The target is a Type II secretion system protein from Campylobacter.

Target sequence: MHYTPILVSLGLTPNEALKDQVRRCVEDNGLSVPDLDKLAALNDEIKIYHGYVALSNSEDVFKIKCDSSDPTMLKDFNVTVYNWAQDNNFKLKKIDGKEVYYLTGKDE

Starting nanobody: QLQLVESGGGLVQAGGSLRLSCTASGSTVAMGWFRQGPGKEREFVAVIITGDGSTYYVDSVKGRFTISRDNAKNTLYLQMNSLKSEDTAVYYCAAQPAYEHRYLYWGKGTRVTVSS

All structures and outcomes here come from computation, not from experiment.

The starting nanobody has no reliably modelled pose, so the contacts of its Tyr56 (numbered sequentially along the chain) are unknown. Does the Tyr56Asn variant weaken or strengthen association with the target?

Prediction: It does neither. Trading the aromatic ring for a small amide leaves the pose uncertain, and the starting sequence remains the working design.

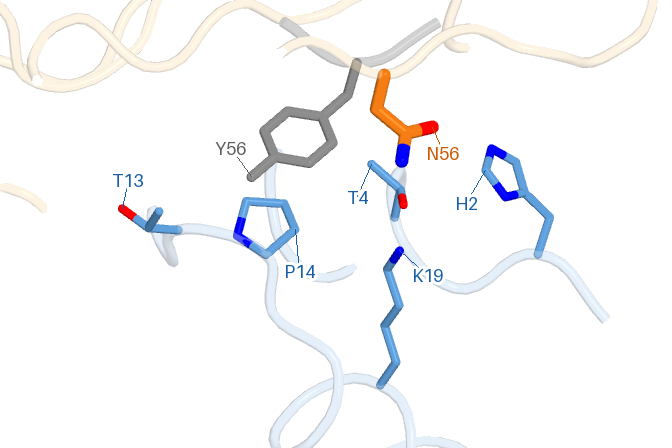
Tyr56Asn, with the old side chain in gray, the new one in orange, and target residues including Thr4, Thr13 and Pro14 in blue. Here and below, any dashes link polar atoms that lie close in one sampled model; only those that persist from model to model count as bonds in the text.

If we introduce Tyr103Ser, removing another binder ring whose partners are unclear, should we expect an improvement?

Prediction: No, expect no meaningful change. The variant has no dependable pose either, so this says little about what the ring might do in a settled interface. Tyr103 stays.

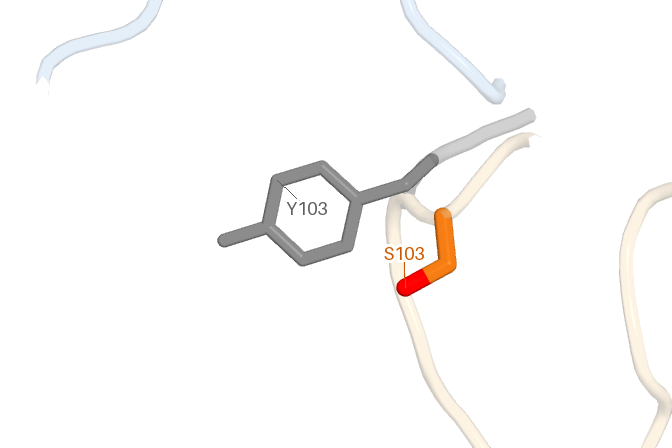
Tyr103Ser with the two binders overlaid and no target residue near enough to draw.

What verdict would you give Gln96Phe, which puts a bulky aromatic in place of a polar binder residue with no assignable contacts?

Prediction: Unfavourable; modelled binding goes down. The ring may be too large for this position, though without a trustworthy pose that is a guess. The working design keeps Gln96.

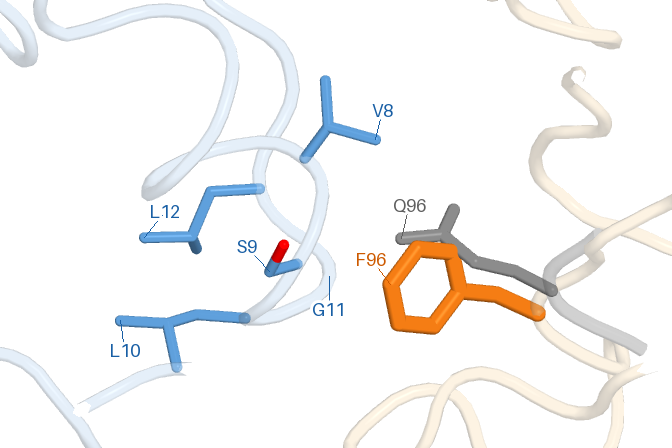
Gln96Phe beside the target stretch from Val8 to Leu12.

The binder's Leu104 cannot be placed against the target with confidence either. Is Leu104Val tolerated without loss of affinity?

Prediction: No, expected affinity falls. Valine is also hydrophobic but shorter, so reach may matter here. The pose is still too uncertain to check, and leucine is retained.

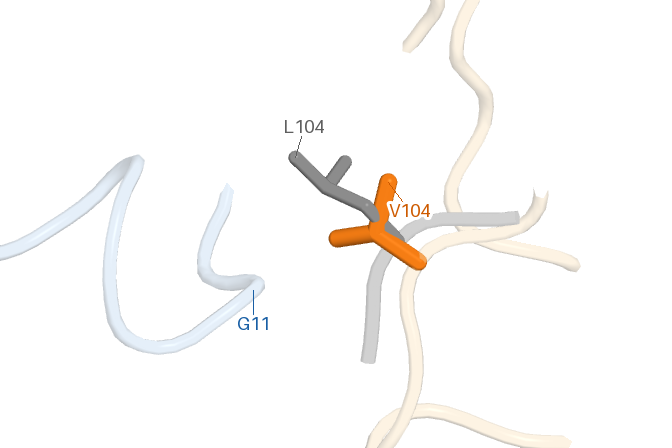
Leu104Val with the binders overlaid, near target Gly11.

Arg102Ile replaces a long, charged binder side chain, its partners unknown, with a branched hydrocarbon. Should we consider it a downgrade from the working design?

Prediction: Yes, a downgrade. No reliable contacts explain why, although the position may prefer a polar residue. The substitution is set aside.

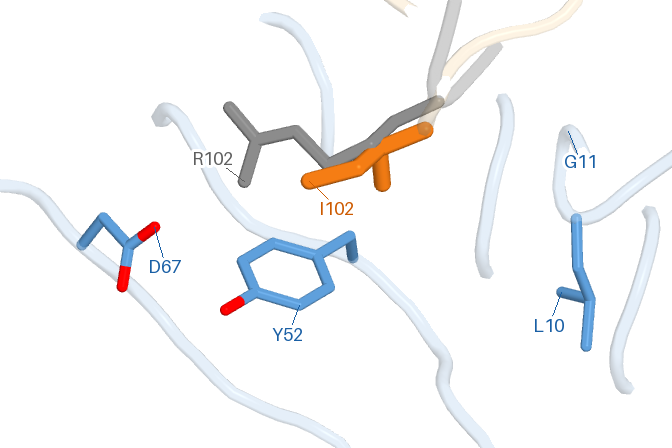
Arg102Ile with target Leu10, Gly11, Tyr52 and Asp67.

Neither Ile49 nor His101 of the binder has established contacts. Does a variant combining Ile49Ser and His101Gln weaken or strengthen the association?

Prediction: It weakens it. The binder gives up a hydrophobic side chain and an imidazole ring together, and its placement remains unresolved. Either loss could be responsible, and neither substitution is kept.

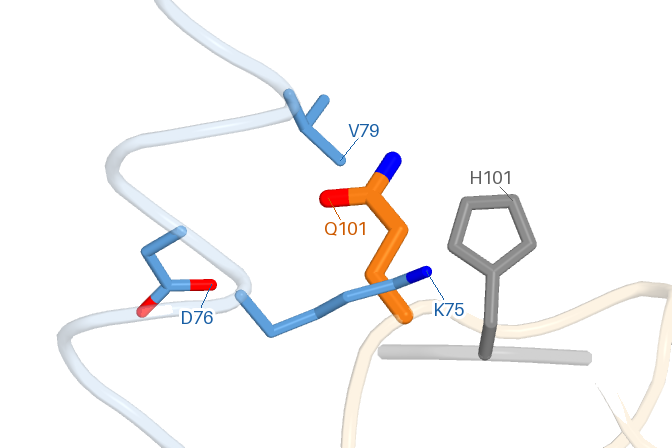
His101Gln in the double variant, binders overlaid, with target Lys75, Asp76 and Val79.

If we introduce His101Gln alone, leaving the binder's Ile49 in place, should we expect an improvement?

Prediction: No, expect a decline. This substitution is costly by itself, so the previous result need not be blamed on Ile49Ser. There is still no clear pose to show what histidine contributes, but it stays.

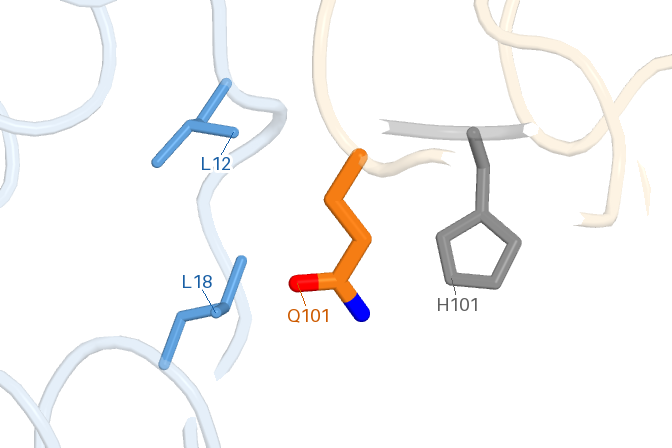
His101Gln alone, binders overlaid, with target Leu12 and Leu18.

Val29Asn makes one binder position polar, while Tyr56Phe strips the hydroxyl from another. Neither original residue has known partners. What verdict would you give the pair?

Prediction: Favourable; computed binding goes up. The complex now has a credible pose, in which the binder's Phe56 rests against target Thr4 and Pro14, while its Asn29 makes no consistent contact. A plain ring plausibly suits proline and the threonine methyl group, but the two substitutions arrive together and neither can take sole credit. Both enter the working design.

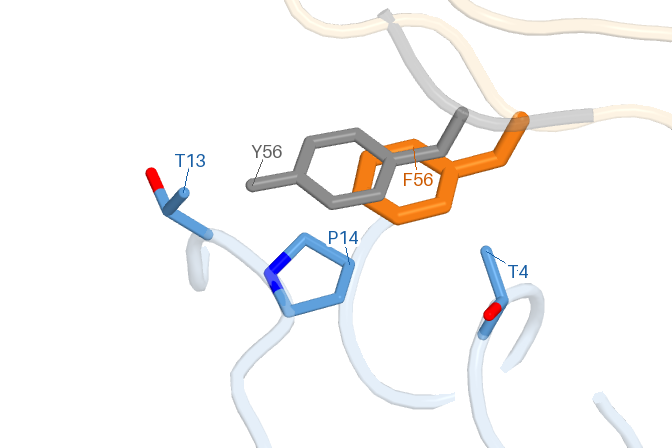
Tyr56Phe with target Thr4, Thr13 and Pro14.

In this pose, the binder's Gln96 lies against Gly11 in a target loop and hydrogen bonds to its backbone. Is Gln96Tyr tolerated without loss of affinity?

Prediction: No, modelled affinity drops, and the pose becomes uncertain again. Phenylalanine also fares poorly here, which suggests that a large ring does not fit so close to the target's main chain. Tyrosine is rejected.

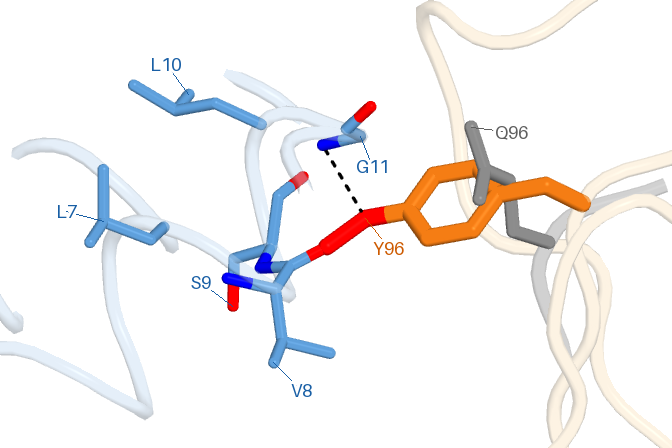
Gln96Tyr beside target residues Leu7 to Gly11.

The binder's Arg102 forms a salt bridge with target Asp67, leans on Tyr52 and hydrogen bonds through its own backbone to Asn43. Should Arg102Pro be considered a downgrade?

Prediction: Yes, a downgrade, with no reliable pose remaining. Proline removes the charge, restricts the loop's shape and has no backbone NH to donate, any of which could disturb this contact. The working design is unchanged.

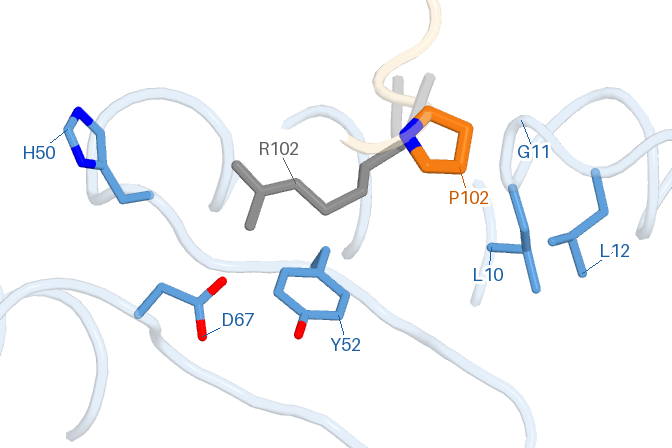
Arg102Pro with target residues including Gly11, Tyr52 and Asp67.

Arg102Asn replaces that same arginine, with its links to target Asn43, Tyr52 and Asp67, by a short, neutral amide. Does this variant weaken or strengthen the association?

Prediction: It strengthens it, by a large margin. Asn102 keeps the backbone bond to Asn43 and the contact with Tyr52, while giving up the salt bridge. Nearby, the binder's Gln96 exchanges its hydrogen bond to target Gly11 for bonds to the backbone of Val8 and Leu12, and the binder's Tyr103 loses contact with target Asn43.

A compact polar residue may let the loop sit better than arginine does, without the branched hydrocarbon of isoleucine or the rigidity of proline. A salt bridge on an exposed surface can be worth less than it looks. Asn102 joins the working design.

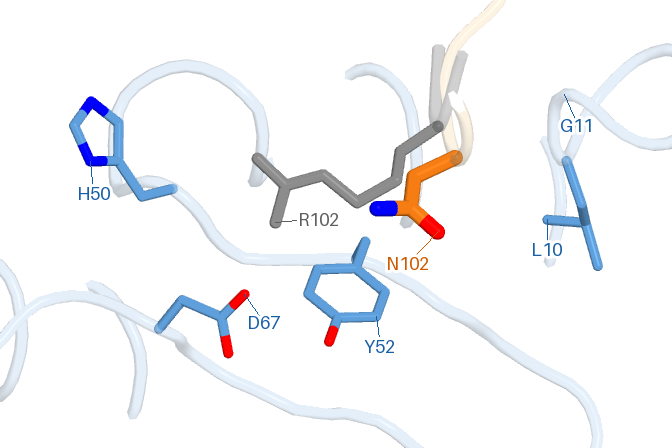
Arg102Asn with target residues including His50, Tyr52 and Asp67.

The binder's Gln96 now touches target Gly11 and bonds to the main chain at Val8 and Leu12. If we introduce Gln96Ile, whose side chain cannot hydrogen bond, should we expect an improvement?

Prediction: Yes, improvement expected. Ile96 nestles against target Gly11 and Leu12. Elsewhere, binder Phe34 gains contact with target Val8, and binder Phe56 with target Pro5. Because both aromatics do worse at position 96, hydrophobicity alone is an unlikely explanation: the space seems to suit a nonpolar side chain of moderate size. Ile96 is carried forward.

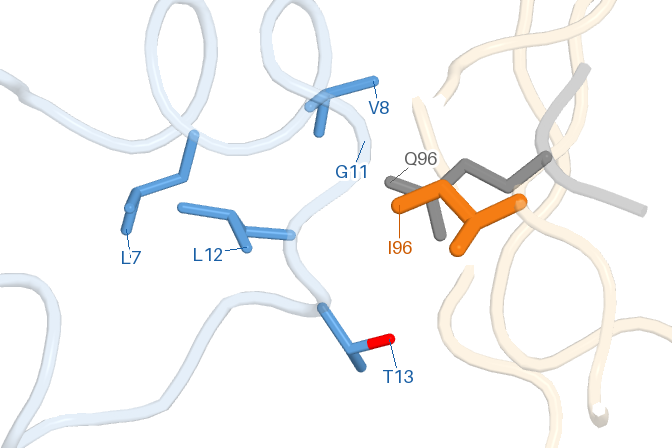
Gln96Ile with target residues including Val8, Gly11 and Leu12.

The binder's Val47 sits against target Val8. Its Asn102 now shares a backbone-to-backbone hydrogen bond with target Gly11, alongside the contacts with Asn43 and Tyr52. What verdict would you give Val47Asp together with Asn102Leu?

Prediction: Strongly unfavourable; computed binding falls sharply, and the binder no longer has a well-defined placement. Pressing a carboxylate against valine is probably costly, and leucine at 102 echoes the poor showing of isoleucine there. The two effects cannot be separated, and both substitutions are dropped.

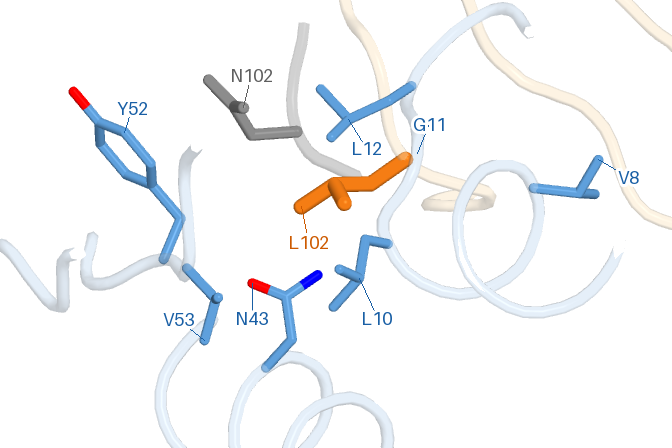
Asn102Leu with the binders overlaid, among target residues including Gly11, Asn43 and Tyr52.

The binder's Ile49 contacts Thr13 and Pro14 in the target loop, while its Asn102 engages target Gly11, Asn43 and Tyr52. Is Ile49Tyr plus Asn102Ser tolerated without loss of affinity?

Prediction: No, affinity is expected to decline. Ser102 preserves the contacts of asparagine, whereas Tyr49 reaches Pro14 but loses Thr13. That hints at a poorer fit for the ring at 49, though a cost from serine cannot be excluded. Ile49 and Asn102 stay.

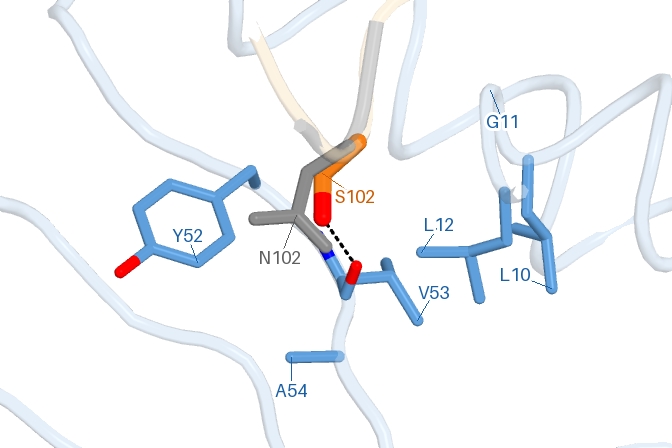
Asn102Ser with target residues including Gly11, Leu12 and Tyr52.

The binder's Tyr103 lies against target Lys47, Gly51 and Tyr52, and hydrogen bonds to the Gly51 backbone. Would Tyr103Arg be a downgrade from the working design?

Prediction: No, essentially a lateral move. Arg103 retains the Lys47 contact and the bond to Gly51, but not the packing against Gly51 and Tyr52. A long side chain ending in a hydrogen bond donor apparently does enough of the same job. With nothing gained, tyrosine remains.

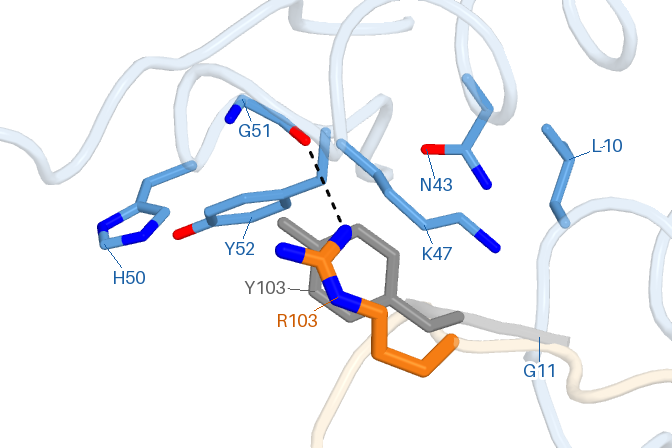
Tyr103Arg with target residues including Lys47, Gly51 and Tyr52.

In the working design, Asn29 now rests on target Thr13, while the binder's Tyr99 has no lasting contact. Does combining Asn29Leu and Tyr99Asp weaken or strengthen the association?

Prediction: It does neither. Leu29 only grazes Thr13, and Asp99 finds no steady partner. Both positions appear peripheral, although opposing effects could be cancelling out. Neither substitution is adopted.

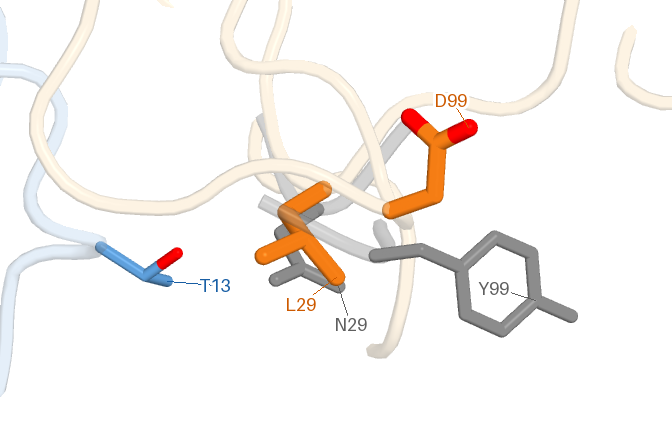
Asn29Leu and Tyr99Asp with target Thr13.

The best design overall carries Val29Asn, Tyr56Phe, Gln96Ile and Arg102Asn. It is predicted to bind far better than the starting nanobody, through a confidently modelled interface.

Final sequence: QLQLVESGGGLVQAGGSLRLSCTASGSTNAMGWFRQGPGKEREFVAVIITGDGSTFYVDSVKGRFTISRDNAKNTLYLQMNSLKSEDTAVYYCAAIPAYEHNYLYWGKGTRVTVSS

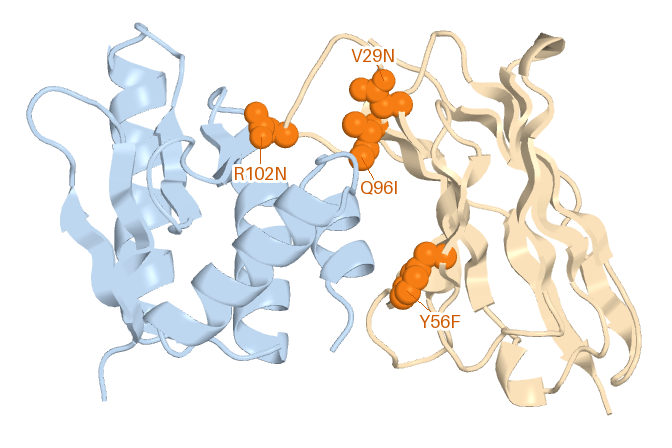
The whole complex, with the target in pale blue, the binder in pale orange and the side chains that differ from the start as orange spheres.

What does this target want from a binder? The predictions favour hydrophobic cover for its first helix and the loop that follows. Binder Phe34, Val47 and Leu104 gather around target Val8, Phe44 and Phe56 meet target Pro5, and Ile49 spans target Thr13 and Pro14. At binder position 96, a medium-sized aliphatic side chain does best against target Gly11 and Leu12.

Beside this patch, the predictions favour backbone hydrogen bonds. Compact, polar asparagine is the best residue tried at binder position 102, where the main chain bonds to target Gly11 and Asn43 and a salt bridge to Asp67 is dispensable. Binder position 103 accepts tyrosine or arginine, each able to reach the backbone of target Gly51.

The models argue against aromatics at binder position 96, proline or isoleucine at 102, glutamine at 101 and valine at 104. Aspartate at 47, tyrosine at 49 and leucine at 102 also look risky, though that evidence comes only from paired substitutions.